Q: A tyrosine sits in a loop of this site, beside strands rich in valine and glutamate. The target is a DUF5666 domain-containing protein from Thalassolituus sp. UBA2009, possibly a single domain of it.

Target sequence: QSALQAGVMVEVEGVVGTDGVLLAEEIEFEEAPEIELEGVVQATTENTLTVMGITINADLRTRVRDDRDDEVYFNLSMLQPGDYVELLLEETTAGQYRAQLLERVDASNKVELKAPVSAIDLSAGTVVFLGLTLDVSAQDPSMLSSLVSGSMVEIEGSFDGQVLIVQSMEIDD

Starting minibinder, 82 residues: GKFKKGIEFQLFFKDKENGKIIGNDQLFFDEKTTLEQIEKGLEKIKEFNEKVKNVDEKVEKIRKFIEENFDKILAFLKLLAQ

Computed backbone of the complex, before any changes:
């Protein structure tokens, strides 16, 4: 079952001579893979944030929400290191990511992630996932043997500040 | 994912001469959000964008729209929450 996201966007003109448009954002299920990341914000700049050592770009099209305090008004400048976020990302070029949606949420000790794997090494029991080398040796051997580069996987684990410890892993069909 | 469902109001500030988006801001609320919280959010929009010409007028139009259509908006939010 795919993840479903819903929202209604309303655009209203904020400058003279520009007409506002009420836009209904329709939720489309895309067959294309979507990268999901979550974790503690380690650092921010005006237009980036860092989570689990991954730098993520944000721009004027990045949707930003708050589900920790249910703030109706929340923007990227209000995000601080130590906040916990869930992110819907797109890979713009290899190893570079843009946030489509950023949501500040209550902190969790278990991170949930979805992304393709690469550099699969079954003898070492490792895969590369969002540029991170993960120890997957404890996972189901039959599932591991079915992985190919580009396989979308869902991972639950914990991040100790340096290493993502994999607790469970599933192939996302 | 576990992303919250709701209504997102995005404001895009456009350069009058070329139509290029030069800034933005937003509100987000769901079926549990009260009108009072929305009004507070709208005041924040005005506060953070005081340099934008006519922001007060535009925000007032949004307020009136939400107030006049709140029953429909709430019904839609409840459908999203199902």
């Amino acid at each position: 079952q795919s993840a479903l996201q819903a929202g209604v966007m309303v655009e209203v003109e904020g400058v003279v001579g520009t007409d506002g448009v009420l836009l209904a954002e329709e939720i489309e299920f895309e067959e294309a893979p979507e990268i999901e990341l979550e974790g503690v914000v380690q650092a921010t700049t005006e237009n980036t944030l860092t989570v689990m050592g991954i730098t993520i770009n944000a721009d004027l099209r990045t949707r930003v929400r708050d589900d920790r305090d249910d703030e109706v008004y929340f923007n990227l400048s209000m995000l601080q290191p130590g906040d916990y976020v869930e992110l819907l990302l797109e890979e713009t070029t290899a190893g570079q990511y843009r946030a489509q949606l950023l949501e500040r949420v209550d902190a969790s000790n278990k991170v949930e992630l979805k992304a393709p794997v690469s550099a699969i090494d079954l003898s070492a029991g490792t895969v590369v996932f969002l540029g991170l080398t993960l120890d997957v040796s404890a996972q189901d051997p039959s599932m591991l043997s079915s992985l190919v580069s580009g396989s979308m996987v869902e991972i639950e684990g914990s991040f100790d500040g340096q290493v993502l410890i994999v607790q469970s892993m599933e192939i996302d069909d | 994912g576990k992303f919250k469902k709701g209504i997102e109001f995005q404001l895009f500030f456009k350069d009058k001469e070329n139509g290029k988006i030069i800034g933005n801001d937003q509100l987000f609320f769901d079926e549990k959000t009260t009108l009072e919280q929305i009004e507070k959010g709208l005041e924040k929009i005005k506060e953070f964008n005081e340099k934008v010409k006519n922001v007060d007028e535009k925000v007032e139009k949004i307020r009136k729209f939400i107030e006049e259509n709140f029953d429909k908006i709430l019904a839609f939010l409840k459908l999203l929450a199902q």

What kind of evidence is there?

A: Every structure and binding effect here is predicted, and none is measured. Each trial makes replacements in the binder and compares the result with the baseline, the best design so far.

Q: The opening trial is Q10F/Q26N. Binder Q10 pairs backbones with target V10, while Q26 rests against target V64 and hydrogen-bonds to its backbone. Which way, if any, does predicted binding move?

A: Sharply downward. No reliable bound structure emerges, and this pair alone cannot show which replacement is responsible.

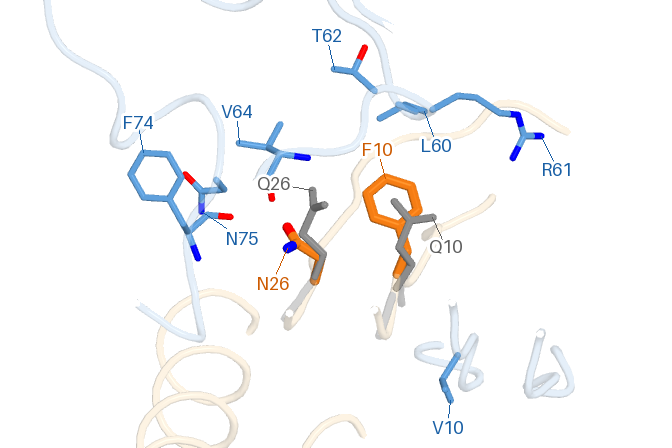
Q10F/Q26N, overlaid on the earlier pose near target V10, T62 and V64, with old side chains gray, new ones orange and target residues blue. Throughout, dashed lines are the polar contacts of just the one model drawn; the text goes by what most predictions agree on, which may be fewer bonds.

Q: Binder F12, in the first strand, lies against target E11. How does F12I rate?

A: Most likely harmful to predicted binding, and the binder's placement becomes uncertain. A shorter, branched side chain may cover the target's strand less well than a flat ring.

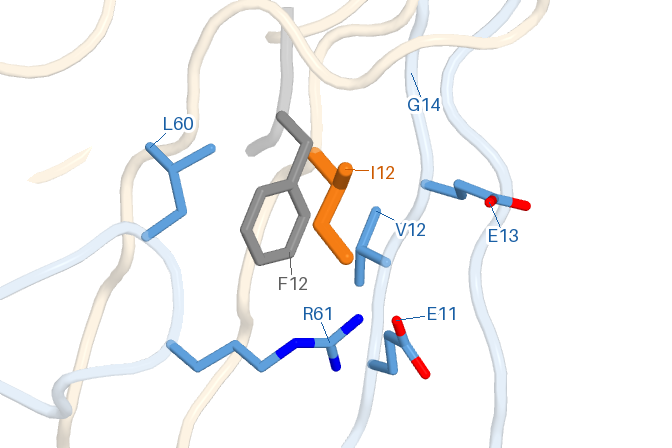
F12I near target E11, V12 and R61.

Q: Binder F9 contacts target V10, and N24 touches target L60 and hydrogen-bonds to its backbone. After F9Y/N24E, is the binder predicted to attach better?

A: No, far less well, with no dependable docking. The added hydroxyl may suit valine poorly, or the loss may lie with glutamate, which cannot donate a hydrogen bond as asparagine does.

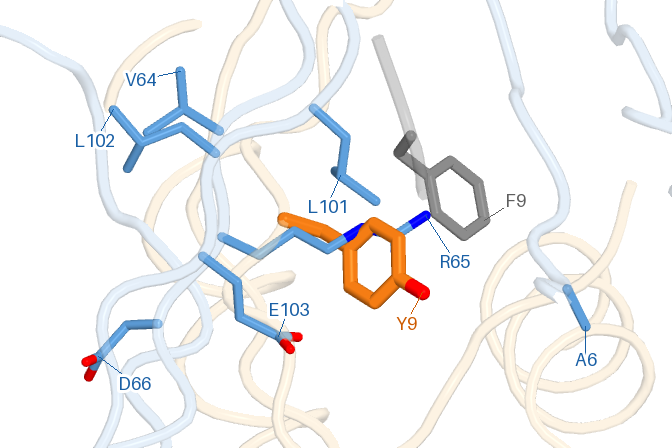
F9Y, overlaid on the earlier pose near target A6, V64 and R65.

Q: Binder I7, in the first strand, only grazes target V8. True or false: I7M is predicted to outperform the baseline.

A: True, and it becomes the baseline. M7 makes no lasting target contact, but the binder repositions, gaining salt bridges from its E8 to target R63 and its K44 to target E71. The benefit seems indirect, perhaps because flexible methionine lets the strand settle differently.

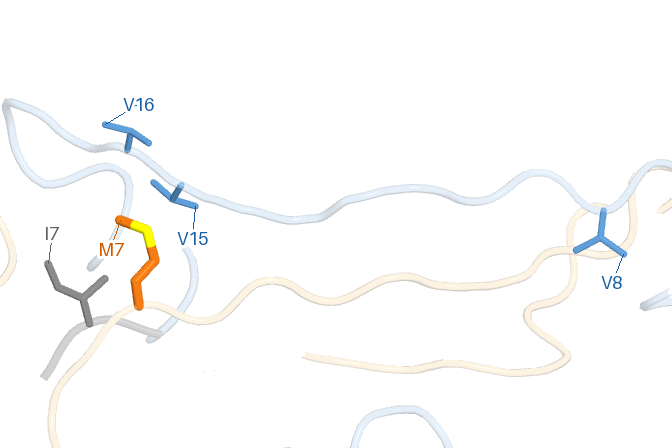
I7M near target V8, V15 and V16.

Q: In the binder's first helix, Q37 brushes target V72 and F48 leans on target Y73, the loop tyrosine. Where does Q37E/F48H send predicted binding?

A: It stays about level, so the baseline stands. The binder moves somewhat, E37 still only brushes V72, and H48 keeps the Y73 contact while adding a hydrogen bond. That bond may merely offset the smaller hydrophobic surface.

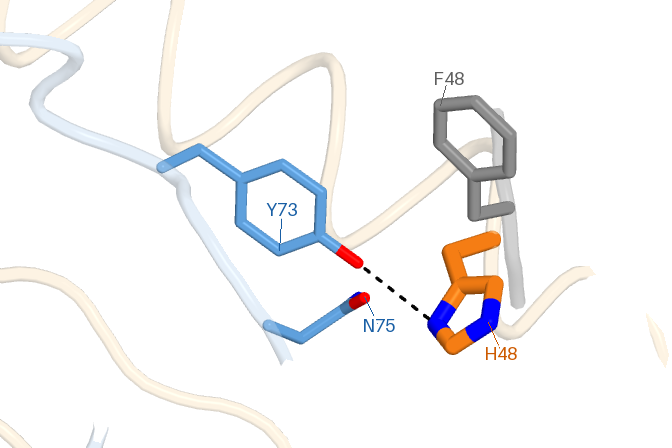
F48H near target Y73 and N75.

Q: Binder G23, in the second strand, hardly reaches target L60, and loop residue N54 hardly reaches target V10. What is the verdict on G23F/N54F?

A: Most likely very harmful, as the prediction finds no convincing complex. Either ring could crowd the interface or disturb the binder's fold.

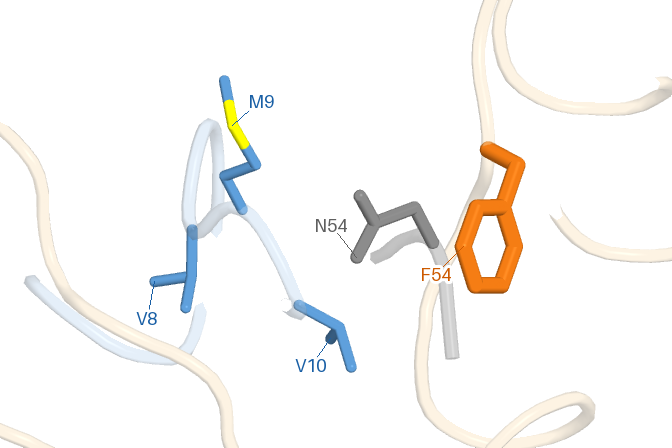
N54F, overlaid on the earlier pose near target V8, M9 and V10.

Q: Binder F28 lies along target R65 and pairs backbones with target V72, while F48 meets target Y73. Does F28I/F48H improve predicted attachment?

A: No, it is far poorer, and the binding mode is unresolved. F48H was tolerated earlier, so suspicion falls on F28I, which removes a ring well suited to lying against arginine.

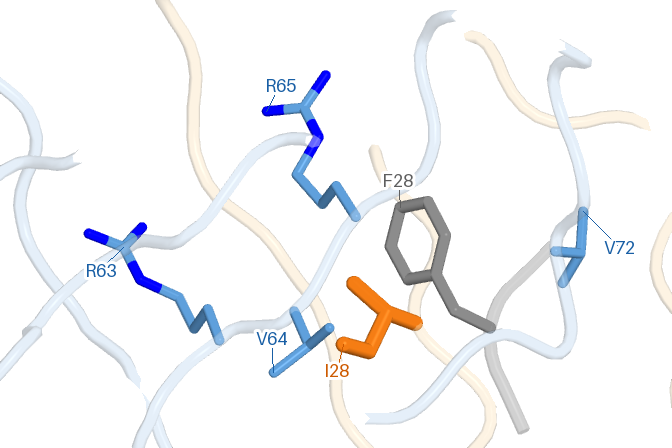
F28I near target R63, R65 and V72.

Q: In the current baseline, binder Q10 only skims the target around E11, R61 and R63, and loop residue K53 skims target G7. True or false: Q10F/K53L should beat the baseline.

A: True, by prediction, and both replacements carry forward. F10 nestles against target M9, R61, T62 and R63 and pairs backbones with V10 and V12. Binder L53 meets target G17, and binder Q26 gains a hydrogen bond to the target's T62 backbone. The ring plausibly fills space between methionine and arginine side chains, though its share of the gain is not isolated.

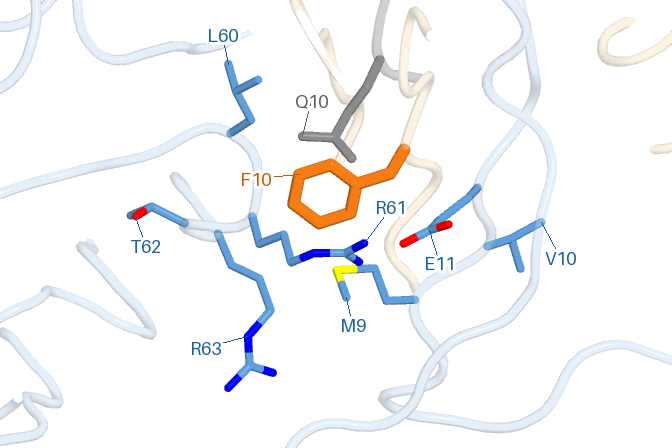
Q10F near target M9, R61, T62 and R63.

Q: Binder G23 still scarcely touches target L60. Q26 now hydrogen-bonds to the backbone of target T62 and V64 and presses against R63 and V64. In what direction does G23K/Q26N move predicted binding?

A: Steeply downward. The binder sits differently, and although its F29 gains contact with target V72, K23 hardly touches L60. N26 keeps only the V64 hydrogen bond, suggesting that asparagine is too short.

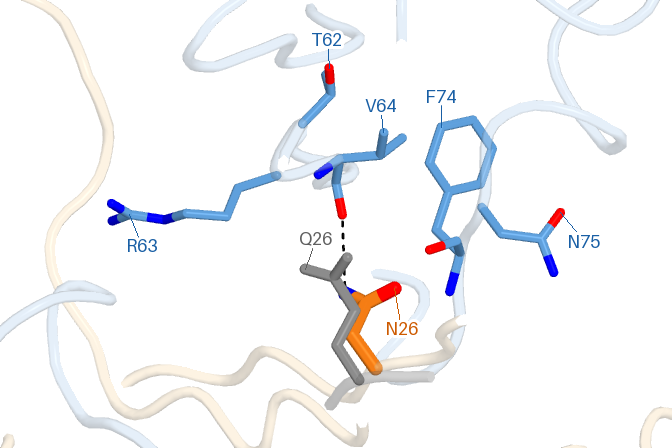
Q26N near target T62, R63 and V64.

Q: With binder Q26 making those same contacts from target T62 to V64, how does Q26N rate alone?

A: Very harmful in the prediction, which yields no trustworthy placement. Removing one methylene is enough, probably because the amide needs glutamine's reach. This could also explain both earlier losses involving Q26N.

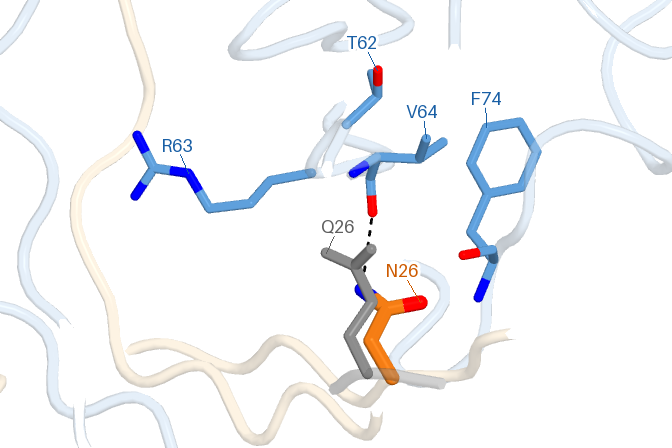
Q26N near target T62, R63, V64 and F74.

Q: Binder F28 contacts target R65 and V72, and I62, in the second helix, grazes target V12. Is F28L/I62F expected to attach better?

A: No, far less well, and no clear docking is found. Leucine may be a poor substitute for the ring beside R65, but the bulkier F62 could equally upset the binder's core.

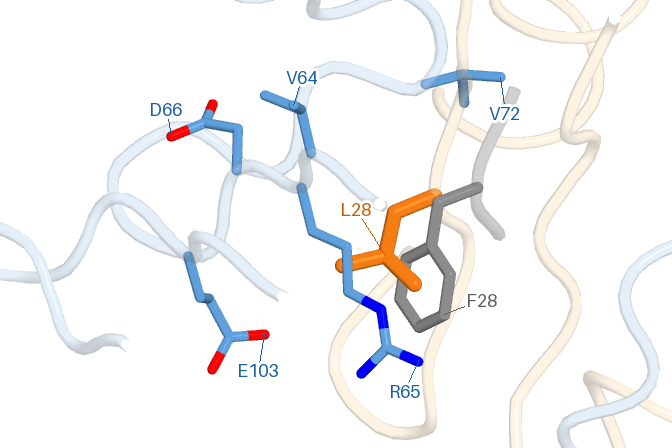
F28L, overlaid on the earlier pose near target V64, R65 and V72.

Q: Binder F12 now rests on target E11 and R61 and pairs backbones with target V12, while F28 still meets target R65 and V72. True or false: F12Y/F28V is predicted to surpass the baseline.

A: False, it falls far short, without a credible bound arrangement. Another loss accompanies removal of the F28 ring, although the hydroxyl on Y12 may also contribute.

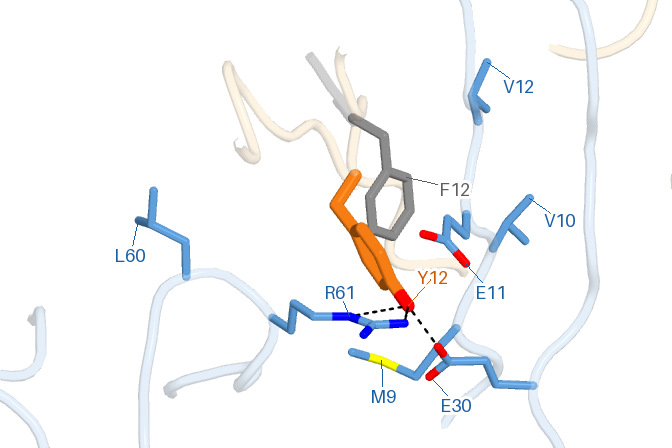
F12Y near target E11, V12 and R61.

Q: Binder F12 has those contacts with target E11, V12 and R61, and N54 has no persistent target partner. Which way does F12K/N54I take predicted binding?

A: Far downward. K12 forms a salt bridge with target E11 and pairs backbones with V12 and G14, but it sits near the positive R61. Binder I54 reaches target G14 and V21, while binder Q26 loses its bond to target T62. Charge repulsion and the missing ring may outweigh the new contacts, though N54I clouds the attribution.

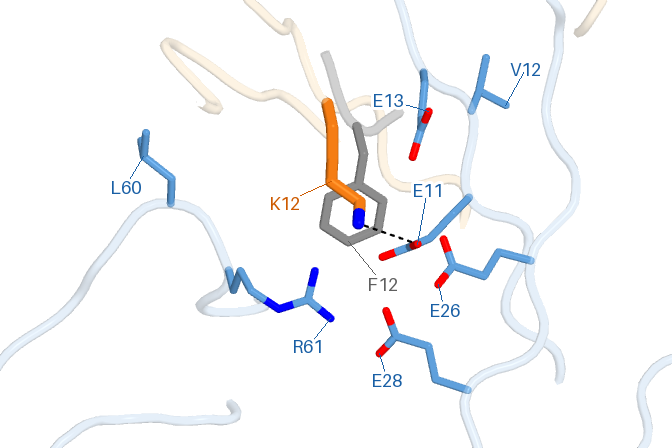
F12K near target E11, V12 and R61.

Q: Binder K5, in the N-terminal loop, makes no consistent contact with the target. How does K5D rate?

A: Most likely very harmful, since the predicted complex is no longer well defined. The contacts do not explain this. Reversing a charge may be costly at a distance against such an acidic target.

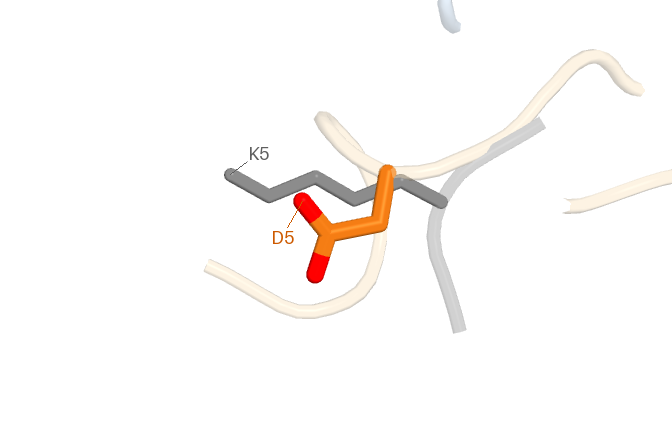
K5D, overlaid on the earlier pose, with no target residue close enough to be drawn.

Q: Binder E8 lies against target R63 and forms salt bridges with R63 and R65, while F48 leans on target Y73. Does E8Y/F48H give better predicted attachment?

A: Yes, and the pair enters the baseline. Y8 pairs backbones with target V8 and spreads across R63, V64, R65 and L101, while H48 hydrogen-bonds to target Y73. As the binder resettles, its K2 bonds to the target's E112 backbone and its F3 reaches target E36. Binder K4 now lies against target R65, but loses its bond to that backbone and its contact and salt bridge with target D67. Broad aromatic contact may be worth more here than E8's salt bridges, although neither replacement is tested alone.

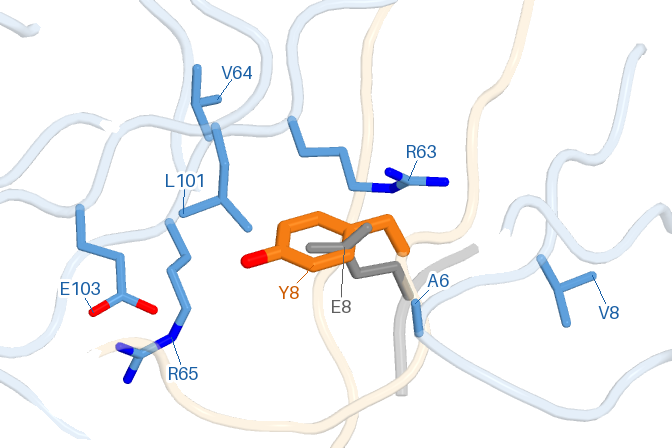
E8Y near target V8, R63, R65 and L101.

Q: Binder F3 sits among target E36, E86, L87, L88, L101 and E103, while K61, in the second helix, has no stable target contact. True or false: F3L/K61R should outperform the baseline.

A: False, it is predicted to do far worse. L3 touches only target L88, and R61 in the binder finds no steady partner. The binder moves and gains a salt bridge from its K14 to target E13. However, its K2 and K4 lose their hydrogen bonds to target E112 and E103, and its Y8 leaves target V64. Leucine probably underfills the space that anchors this loop.

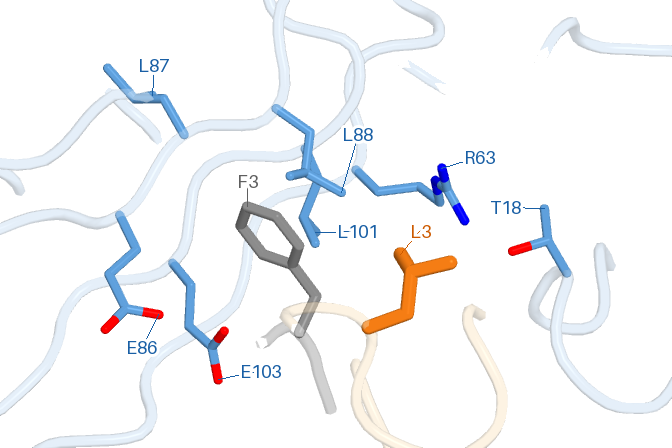
F3L near target E86, L88, L101 and E103.

Q: Which design comes out best overall?

A: The one carrying I7M/E8Y/Q10F/F48H/K53L. Its modelled interface is confident, and it is predicted to bind far better than the starting design.

Final sequence: GKFKKGMYFFLFFKDKENGKIIGNDQLFFDEKTTLEQIEKGLEKIKEHNEKVLNVDEKVEKIRKFIEENFDKILAFLKLLAQ

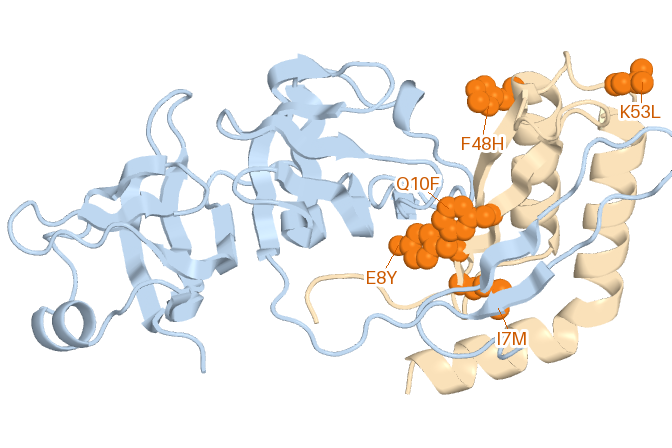
The whole final complex, with the target pale blue, the binder pale orange and side chains that differ from the start shown as orange spheres.

Q: What does this target want from a binder?

A: The predictions favor backbone pairing along target V8 to G14 and at V72, supported by aromatic side chains. Binder F3 fills the space by target L88 and L101. Binder Y8, F10 and F28 cover the target's R61, R63 and R65, and F12 lies near target L60. Of these rings, only F12 is tested by a lone replacement, so the case for the others is less direct.

Binder position 26 favors glutamine, long enough to reach the backbone of target T62 and V64. Binder D25, L27, K44, I45 and H48 surround target Y73, with position 48 accepting phenylalanine or histidine. Methionine is preferred to isoleucine at binder position 7, and binder lysines pair with target E11, E38 and E71.

The predictions argue against shortening binder Q26, putting aspartate at position 5, or trading the rings at 3, 12 and 28 for non-aromatic side chains. More tentatively, they discourage replacing binder G23 or placing a positive charge beside target R61.